A tyrosine on a helix of the target, an AtuA-like ferredoxin-fold domain-containing protein, offered the antibody Fv studied here both a broad ring to lean against and polar groups for hydrogen bonds. None of the designs was tested for binding, and every structure and outcome below came from computational prediction.

Target: MSDVLLCDYAHARAGDKGNILSVAVFAYDPEHYAWLARELTVERVAGCLAHRRIGTVRRFELPNLSGLNFVVENALEGGVNASPGIDRHGKSLSYALLDLRLPAPS

Starting Fv: VH: EVQLLESGGDLIQPGGSLRLSCAASGVTLSDYALSWVRQAPGKGLEWVSIILLGGNTKYADSVKGRFTISRDNSKNTLYLQMHSLRAEDTAVYYCARVGEGNELDVWGKGTTVTVSS VL: DIVMTQSPSFLSASVGDRVTITCRASQGIENLLAWYQQKPGKAPKLLIQAASTLQSGVPSRFSGSGSGTEFTLTISSLQPEDFATYYCQQGLKVRLTFGQGTKVEIK

Backbone model:
């Protein structure tokens, strides 16, 4: 049926620790966590970020916070600062994810 | 130094149209979400619209269907196209850069829209 | 939409006073609250993000606290340049909302 926009169901924030980027996504409503975990896959996130020359994306579940944390390894040695146009805290990554369209929750 | 400068505010009759512009310097607007906020004379701040990096937009109910937020990355400029203007749209309009926690960390000086017959 | 309610709407104080402004959200917003200062004829200025993080260049007499639904802005020793209107704003949802404002005037 219809897709929905992630920003209507979740908020996201990005950060870095050394040469690793992280993007955490939290459902506004805990009842939507199962849907979020089902739909916001590593494949979707990697696809969303493909143009940024990223390495491996790994996902960690934070069910107590109704959230998911994505750890993004840069394909280039030296970390996130080798990627022009992205600030040090990865702000554009969180907003890129918030633009994702996902199948609506049931 | 990051600067935002609005233009296009004017005196206009009800039902009219205006396009506001917000020119940026010292920053690449395509890296950020951007917002318009307005303030009617003697009143508080009212959020108007936001545009996300991928082009998805949200609007306050009071303007939805009448206003369109957009940007031209080649000109590093944000726009607010306003149609079917009403007296209650009279305000100073600010453009603002949206930070990580959705705080508005850079504001323009504002441009004044007056809707009067 | 998340409704932000400030208290008081109006506050009269003397130079040197400790001033506290309260902001209440209609639902939990974690620590995603910003405070702005606006002087007459000027654009708002961001003072505090994430409930308690002071922006560069903002005097240390300003502080913020709170989480969830209740937040405060405190000016520890009011100065003449602090007479202004203060707004809170929630940052949990991209449909942003502001409190109605608190005007701080000299007594």
């Amino acid at each position: 049926m219809s897709d929905v926009l992630l920003c209507d169901y979740a908020h996201a924030r990005a950060g870095d620790k050394g040469n690793i980027l992280s993007v955490a996504v939290f459902a506004y409503d805990p009842e939507h966590y199962a849907w979020l975990a089902r739909e916001l896959t590593v494949e979707r996130v990697a696809g969303c970020l493909a143009h940024r020359r990223i390495g491996t994306v790994r996902r960690f579940e934070l069910p107590n916070l109704s959230g998911l944390n994505f750890v993004v390894e840069n394909a280039l040695e030296g970390g996130v600062n080798a990627s022009p146009g992205i600030d040090r805290h990865g702000k554009s990554l969180s907003y890129a994810l918030l633009d994702l369209r996902l199948p609506a929750p049931s | 130094e990051v600067q935002l400068l609005e233009s296009g505010g004017d005196l206009i009759q009800p039902g009219g149209s205006l396009r506001l512009s917000c020119a940026a310097s010292g920053v690449t607007l395509s890296d950020y979400a951007l917002s318009w906020v307005r303030q009617a004379p003697g009143k508080g701040l009212e959020w108007v619209s936001i545009i996300l990096l991928g082009g998805n937009t949200k609007y306050a109910d009071s303007v939805k269907g009448r206003f369109t937020i957009s940007r031209d990355n080649s000109k590093n400029t944000l726009y607010l196209q306003m149609h079917s203007l009403r007296a209650e749209d009279t305000a100073v309009y600010y453009c603002a850069r949206v930070g990580e926690g959705n705080e508005l960390d850079v504001w323009g000086k504002g441009t004044t829209v007056t809707v009067s017959s | 939409d998340i409704v932000m309610t400030q208290s008081p709407s109006f506050l009269s104080a003397s130079v040197g006073d400790r001033v506290t402004i309260t902001c209440r959200a209609s639902q939990g917003i974690e620590n995603l609250l910003a405070w702005y200062q606006q002087k007459p004829g000027k654009a708002p200025k961001l003072l505090i993000q994430a409930a308690s993080t002071l922006q560069s260049g903002v005097p240390s007499r300003f502080s913020g606290s709170g989480s969830g639904t209740e937040f405060t802005l405190t000016i520890s020793s009011l100065q003449p340049e602090d007479f202004a209107t203060y707004y809170c704003q929630q940052g949990l949802k991209v449909r942003l909302t502001f409190g109605q404002g608190t005007k701080v005037e000299i007594k």

HC and LC denote the antibody's heavy and light chains, each numbered sequentially. At the start, CDR-H2 and CDR-H3 met the target helix bearing that tyrosine, Y95, along with S94 and D99. HC K58 formed a salt bridge with target D8, while the LC covered target C7, H11 and Y28. Each design was made from, and compared with, the best design so far.

HC L53F, in CDR-H2, left predicted binding about the same and was not kept. The leucine had rested against target S92 and Y95; the phenylalanine stayed on Y95 and reached target R52 and A96 in place of S92. Elsewhere, HC E100 lost contact with target K91, and LC V94 with target C7. The larger ring seemed to trade contacts for no net benefit.

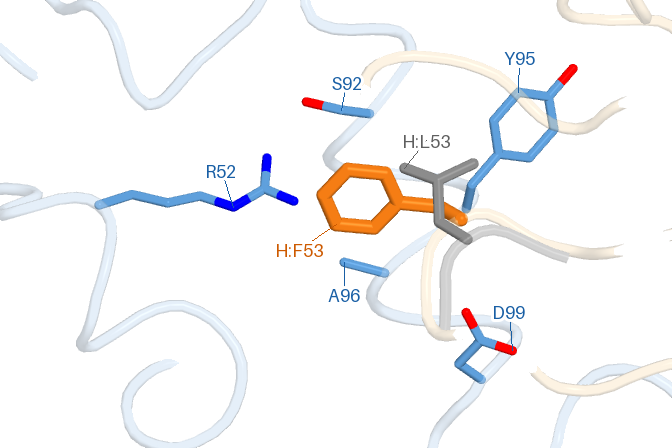
HC L53F beside target R52, S92, Y95 and A96, with the old side chain in gray, the new one in orange and target residues in blue. Dashes in these pictures mark polar contacts in a single prediction; the text follows the consensus of the predictions, so the two can differ.

Next door, HC L52V ranked worse. The leucine had lain against target C7 and D99, and with valine the antibody could not be placed confidently on the target. Valine is shorter and branches nearer the backbone, so it may have failed to fill that space, though no reliable structure was available to show this.

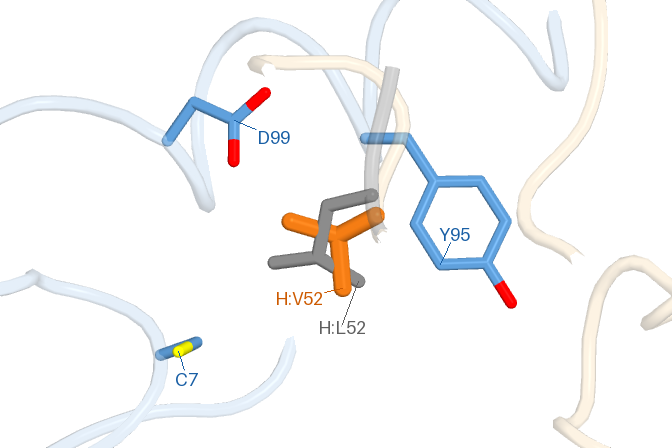
HC L52V, laid onto the earlier design's pose, near target C7, Y95 and D99.

The combination of HC D31E, G54R and K58N was predicted to destabilize the complex. HC D31 had only grazed target G85 and S92, HC G54 had hydrogen-bonded through its backbone to target D99, and HC K58 had paired with target D8. The new pose was uncertain. Asparagine cannot make a salt bridge, which was one plausible cost, but the edits could not be judged separately.

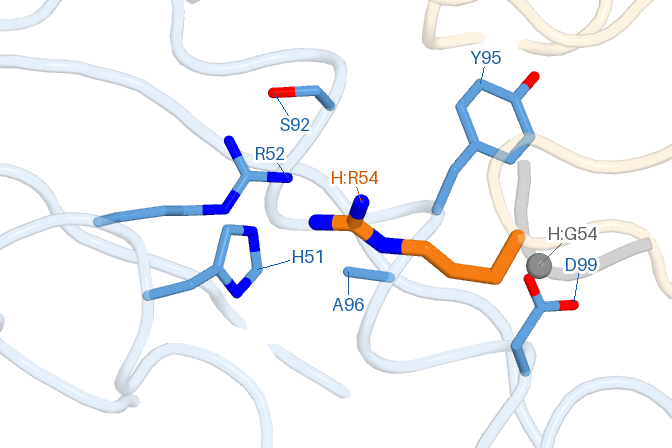
HC G54R, laid onto the earlier design's pose, near target Y95, A96 and D99.

HC L52H and N56S, made with LC L92F, gave a predicted loss and no dependable pose. Besides replacing the leucine against target C7 and D99, this design shortened HC N56, which had touched target L5 and hydrogen-bonded to target D99 and R101. An amide can donate and accept hydrogen bonds at once, and serine may not span the same partners. LC L92, in CDR-L3, had sat against target H11 and Y28. Any of these edits might have contributed.

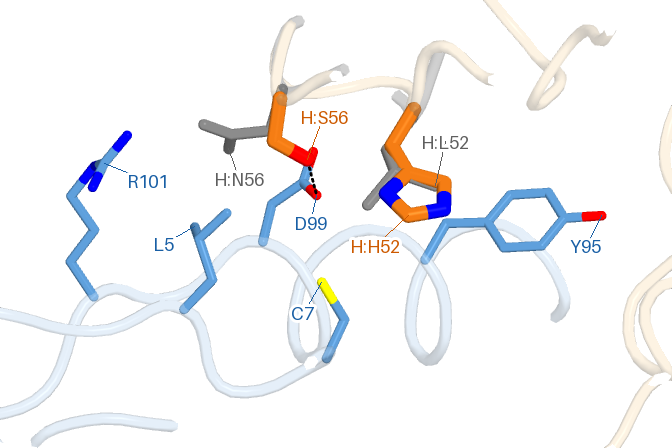
HC N56S and L52H with target L5, C7, D99 and R101.

With HC G54A, HC N56I and LC L32Y, computed binding went down. The orientation of the antibody was again unresolved. Isoleucine has no polar side-chain atoms to offer target D99 and R101, so it could not have kept the asparagine's bonds. The design also added a methyl group at HC 54, beside target D99, and enlarged LC L32, which had just brushed target H11 and R13, so the cause stayed open.

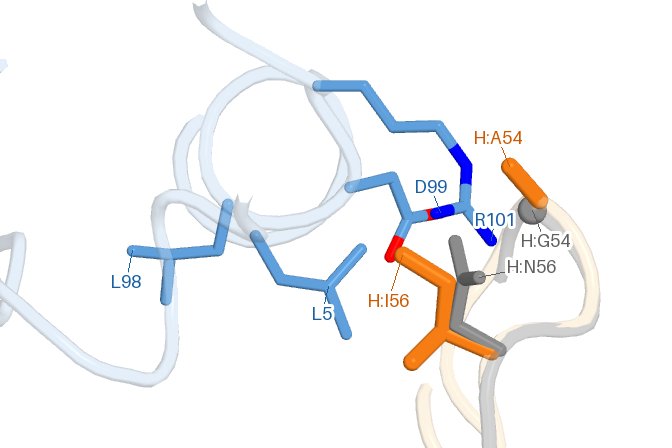
HC N56I and G54A near target L5, D99 and R101.

HC G54R on its own was predicted to stabilize the complex, and became the best design so far. The arginine kept glycine's backbone hydrogen bond to target D99, lay along that residue, and added a hydrogen bond to the backbone of target A96. Its long, positively charged side chain plausibly suited this acidic spot. Elsewhere, the backbone of HC L53 gained a bond to target D99, and HC V98 settled against target Y95. The same arginine had appeared in a losing combination, a reminder that a grouped result says little about each member.

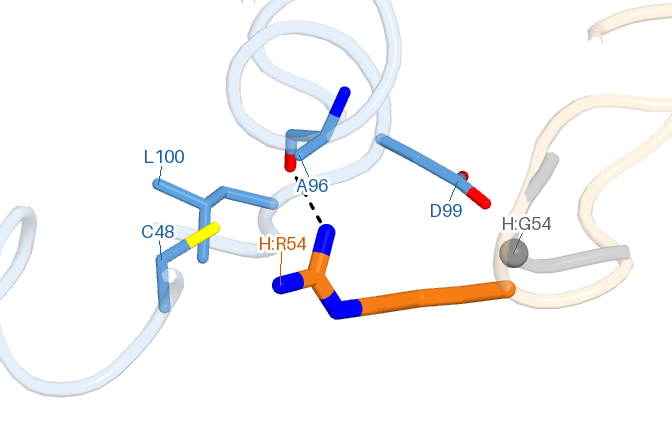
HC G54R with target C48, A96, D99 and L100.

A large predicted loss followed HC R54V, HC N102D and LC N31A, which together yielded no trustworthy pose. Valine could not reproduce the arginine's side-chain bond to target A96. The two asparagines had made only glancing contact, HC N102 with target Y95 and LC N31 with target R13. Losing the arginine probably mattered, but may not explain the full size of the drop.

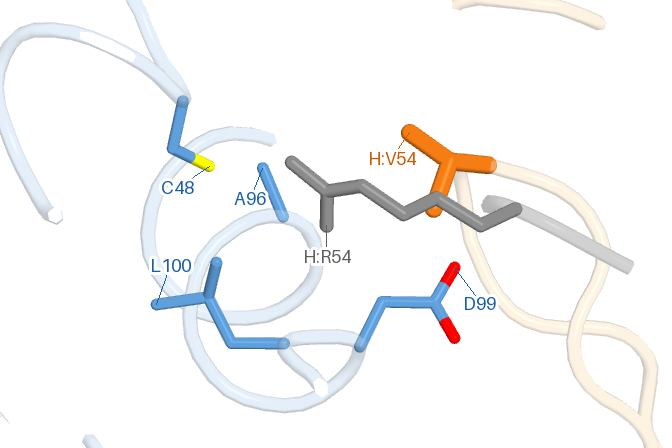
HC R54V near target A96, D99 and L100.

In CDR-H3, HC G99E made no real difference to the ranking and was set aside. The glutamate preserved glycine's backbone hydrogen bond to target Y95 and added a salt bridge with target R88. A new ion pair need not pay off, perhaps because both charges must give up water to form it.

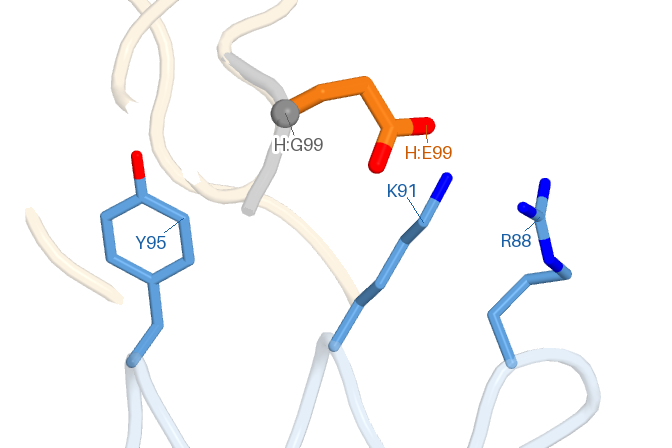
HC G99E with target R88, K91 and Y95.

HC L53V was expected to give a weaker binder. Valine still touched target Y95, but the backbone hydrogen bond that the leucine had made to target D99 was gone. Since phenylalanine had been tolerated here, the position seemed to accept extra bulk more readily than a short, branched side chain, which may have shifted the loop.

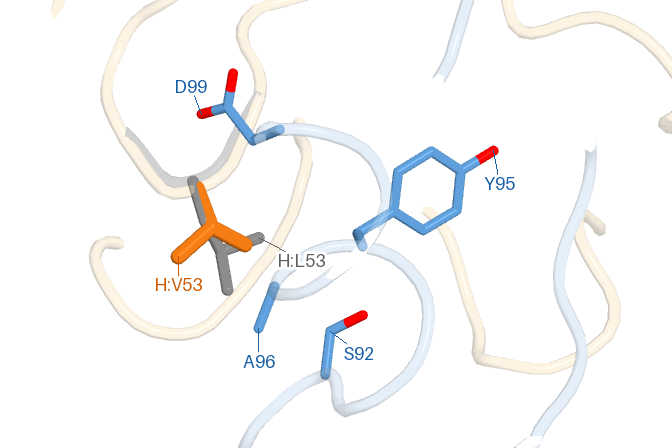
HC L53V beside target Y95, A96 and D99.

HC R54D, HC N56R and LC L92I together ranked far worse, and the model could not settle on a binding mode. On the earlier pose, the aspartate would have brought a negative charge next to target D99, and the new arginine a positive one next to target R101, replacing hydrogen bonds with likely repulsion. The isoleucine also changed the shape presented to target H11 and Y28. These were suspects only, as none was tested alone.

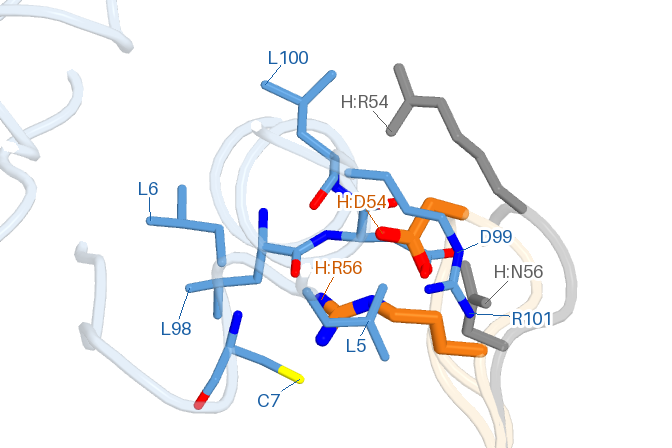
HC N56R and R54D, laid onto the earlier design's pose, near target L5, D99 and R101.

Computed binding went up with HC V98M, HC E100D and LC L92Y, and all three were carried forward. Methionine stayed against target Y95, though without valine's backbone bond to it. The shorter aspartate kept glutamate's hydrogen bonds to target S94 and the backbone of target A14, gained contact with target R13, and gave up contacts with target K91 and Y95. The tyrosine, like leucine, lay against target H11 and Y28 and bonded to Y28 through its backbone. A snugger fit was possible, but the contacts did not single out a cause.

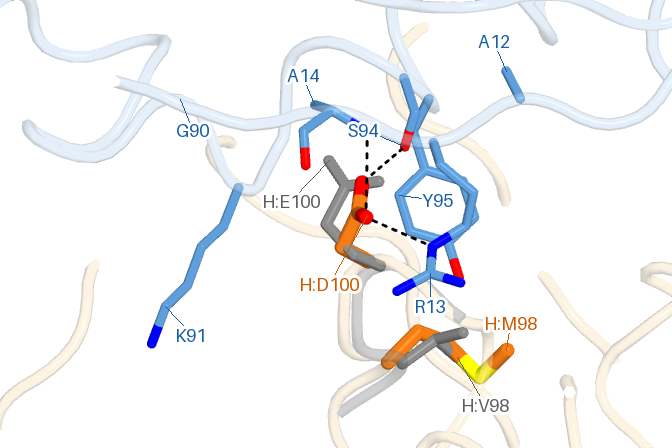
HC E100D and V98M with target R13, A14, K91, S94 and Y95.

LC K93D, in CDR-L3, brought a predicted loss. The lysine had lain against target Y28, whereas the aspartate hardly reached it, and HC L52 also lost a contact with target Y95. Lysine's long hydrocarbon stem can cover an aromatic ring, which a short carboxylate does poorly. Length, charge or both may have mattered.

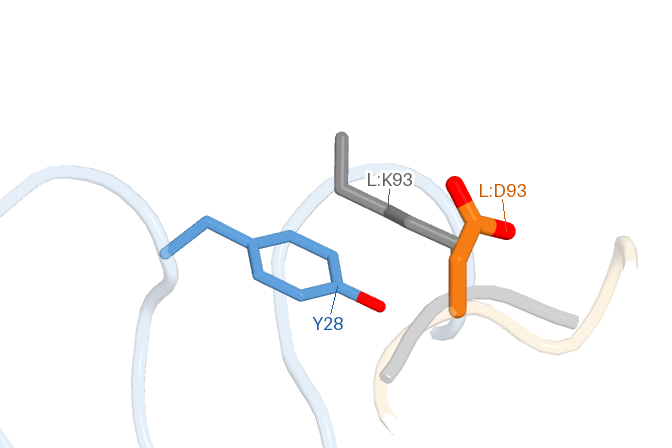
LC K93D beside target Y28.

HC K58S was predicted to destabilize the complex severely. The lysine's salt bridge with target D8 vanished, and serine made no lasting contact with the target. Because this edit stood alone, it was strong evidence that the lysine mattered, most likely through that ion pair. It also offered a reading of the earlier design containing HC K58N.

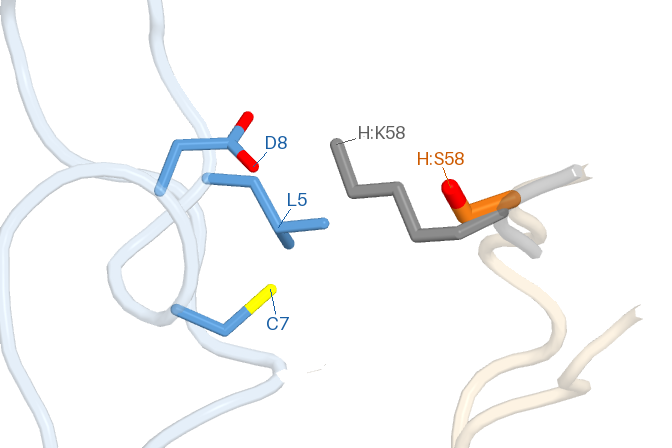
HC K58S near target L5, C7 and D8.

The ranking held about level with LC Y92F, so the tyrosine stayed. Phenylalanine made the same contacts with target H11 and Y28, including the backbone hydrogen bond to Y28. The hydroxyl therefore appeared dispensable, with the ring supplying the useful surface.

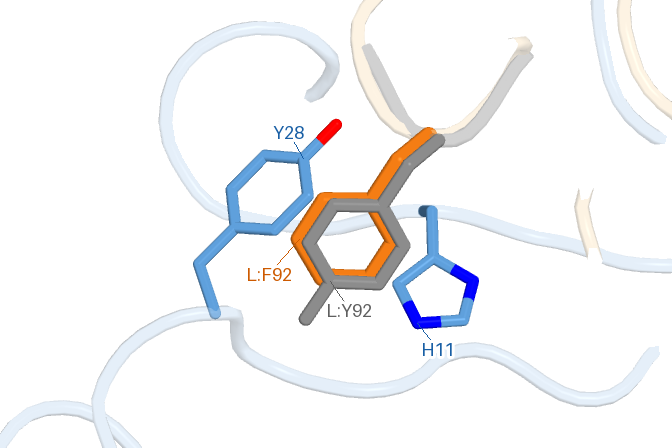
LC Y92F with target H11 and Y28.

HC R54G, D100P and G101D produced a design expected to bind more weakly. Glycine at HC 54 kept only its backbone bond to target D99, undoing an earlier gain. Proline touched target K91 but lost the aspartate's hydrogen bonds to target A14 and S94, and HC L52 slipped off target Y95. HC D101 formed a salt bridge with target R13 where glycine had made no steady contact, but this evidently did not make up for the rest.

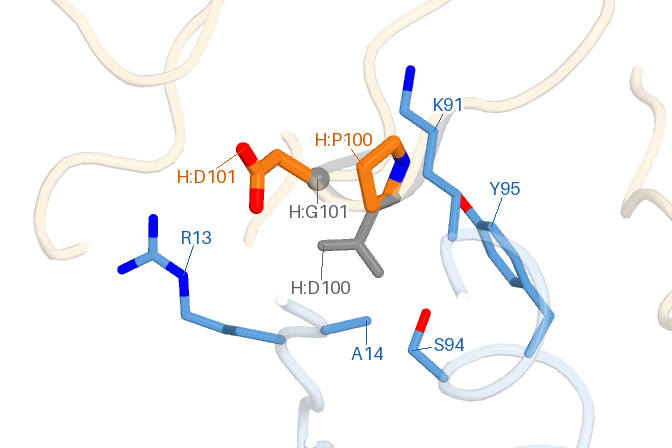
HC D100P and G101D with target R13, A14, K91 and S94.

Computed binding fell steeply with HC S30Q, HC D100S and LC Y92D. HC 30, in CDR-H1, had no stable target contact before or after. Serine at HC 100 touched target K91 and made a backbone bond to target S94, but lost target R13 and A14. Aspartate at LC 92 hydrogen-bonded to target H11 and kept the backbone bond to target Y28, yet no longer covered either ring. The changes at HC 100 and LC 92 were the likelier causes, in unknown shares.

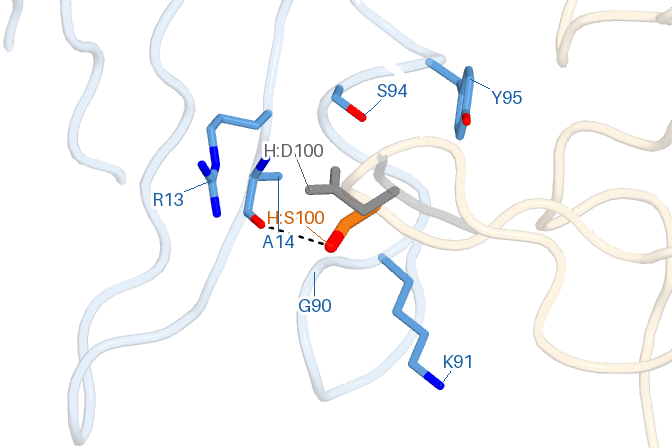
HC D100S near target R13, A14, K91 and S94.

HC D31G, HC G101R and LC L32P ranked about even with the best design so far and were not adopted. HC 31 exchanged a contact with target G85 for a backbone hydrogen bond to target S92. The arginine lay against target R13, adding contact but bringing like charges together, and the proline gave up leucine's contacts with target H11 and R13. Gains and losses may have cancelled, or each may have been small.

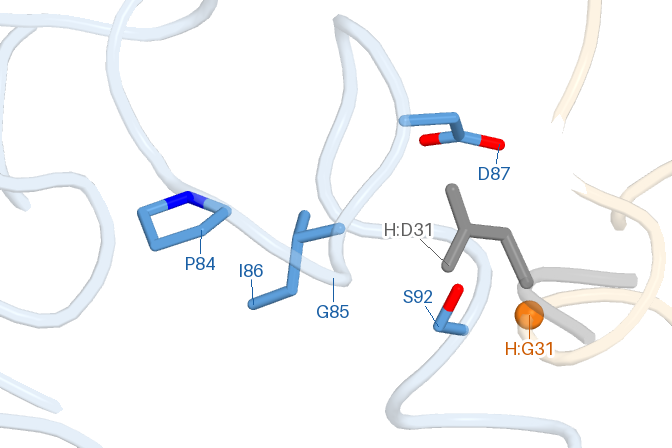
HC D31G near target G85, D87 and S92.

LC L32Y alone, in CDR-L1, gave a predicted gain and was kept. Like leucine, the tyrosine rested against target H11 and R13, but it also hydrogen-bonded to H11, while LC E30 lost its own bond to that histidine. HC R54 gained contact with target L100 as well. A broad ring with a polar tip plausibly suited these two strand residues. This edit, too, had earlier appeared in a losing group, alongside HC G54A and N56I.

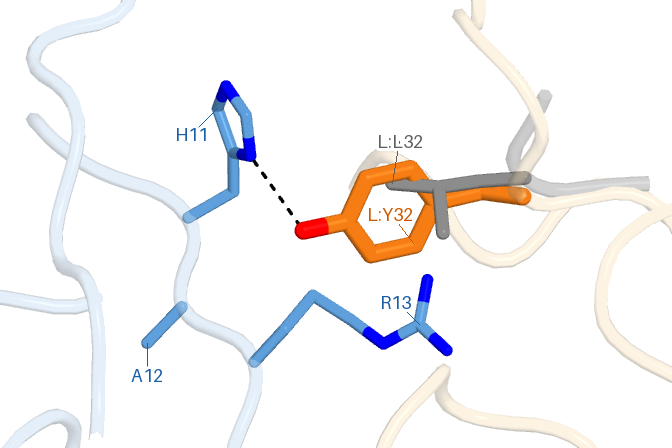
LC L32Y with target H11, A12 and R13.

That design was the best overall. It carried HC G54R, V98M and E100D with LC L32Y and L92Y, ranked far better than the start, and had a confidently predicted interface.

Final Fv: VH: EVQLLESGGDLIQPGGSLRLSCAASGVTLSDYALSWVRQAPGKGLEWVSIILLRGNTKYADSVKGRFTISRDNSKNTLYLQMHSLRAEDTAVYYCARMGDGNELDVWGKGTTVTVSS VL: DIVMTQSPSFLSASVGDRVTITCRASQGIENYLAWYQQKPGKAPKLLIQAASTLQSGVPSRFSGSGSGTEFTLTISSLQPEDFATYYCQQGYKVRLTFGQGTKVEIK

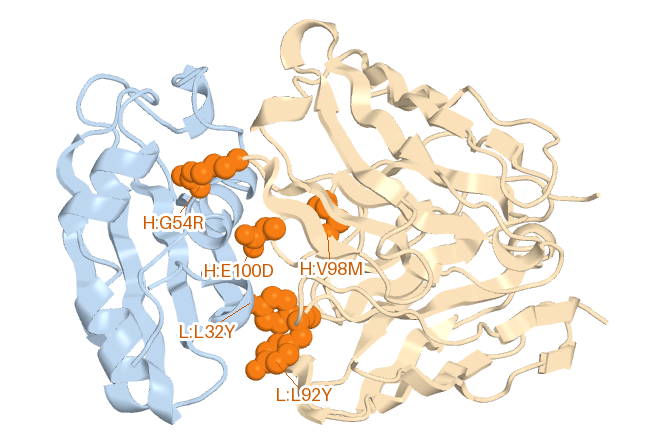
The whole final complex, with the target in pale blue, the antibody in pale orange and the side chains that differ from the start as orange spheres.

For this target, the predictions favored a lysine at HC 58 to pair with target D8, and an arginine at HC 54 to lie along target D99 and bond to the backbone of target A96. Around target Y95 they favored sizeable hydrophobic side chains, with leucine at HC 52, leucine or phenylalanine at HC 53, and methionine at HC 98 in the best design. Every design that replaced HC N56, the partner of target D99 and R101, ranked worse, as did every one that removed the acid at HC 100, the partner of target A14 and S94, although those edits always came in groups. On the LC side, the predictions favored tyrosine at 32 against target H11 and R13, an aromatic ring at 92 against target H11 and Y28, and lysine at 93 along Y28. They argued against valine at HC 52 or 53, aspartate at LC 93 and, above all, serine at HC 58, and gave no reason to pursue new salt bridges at the expense of established contacts.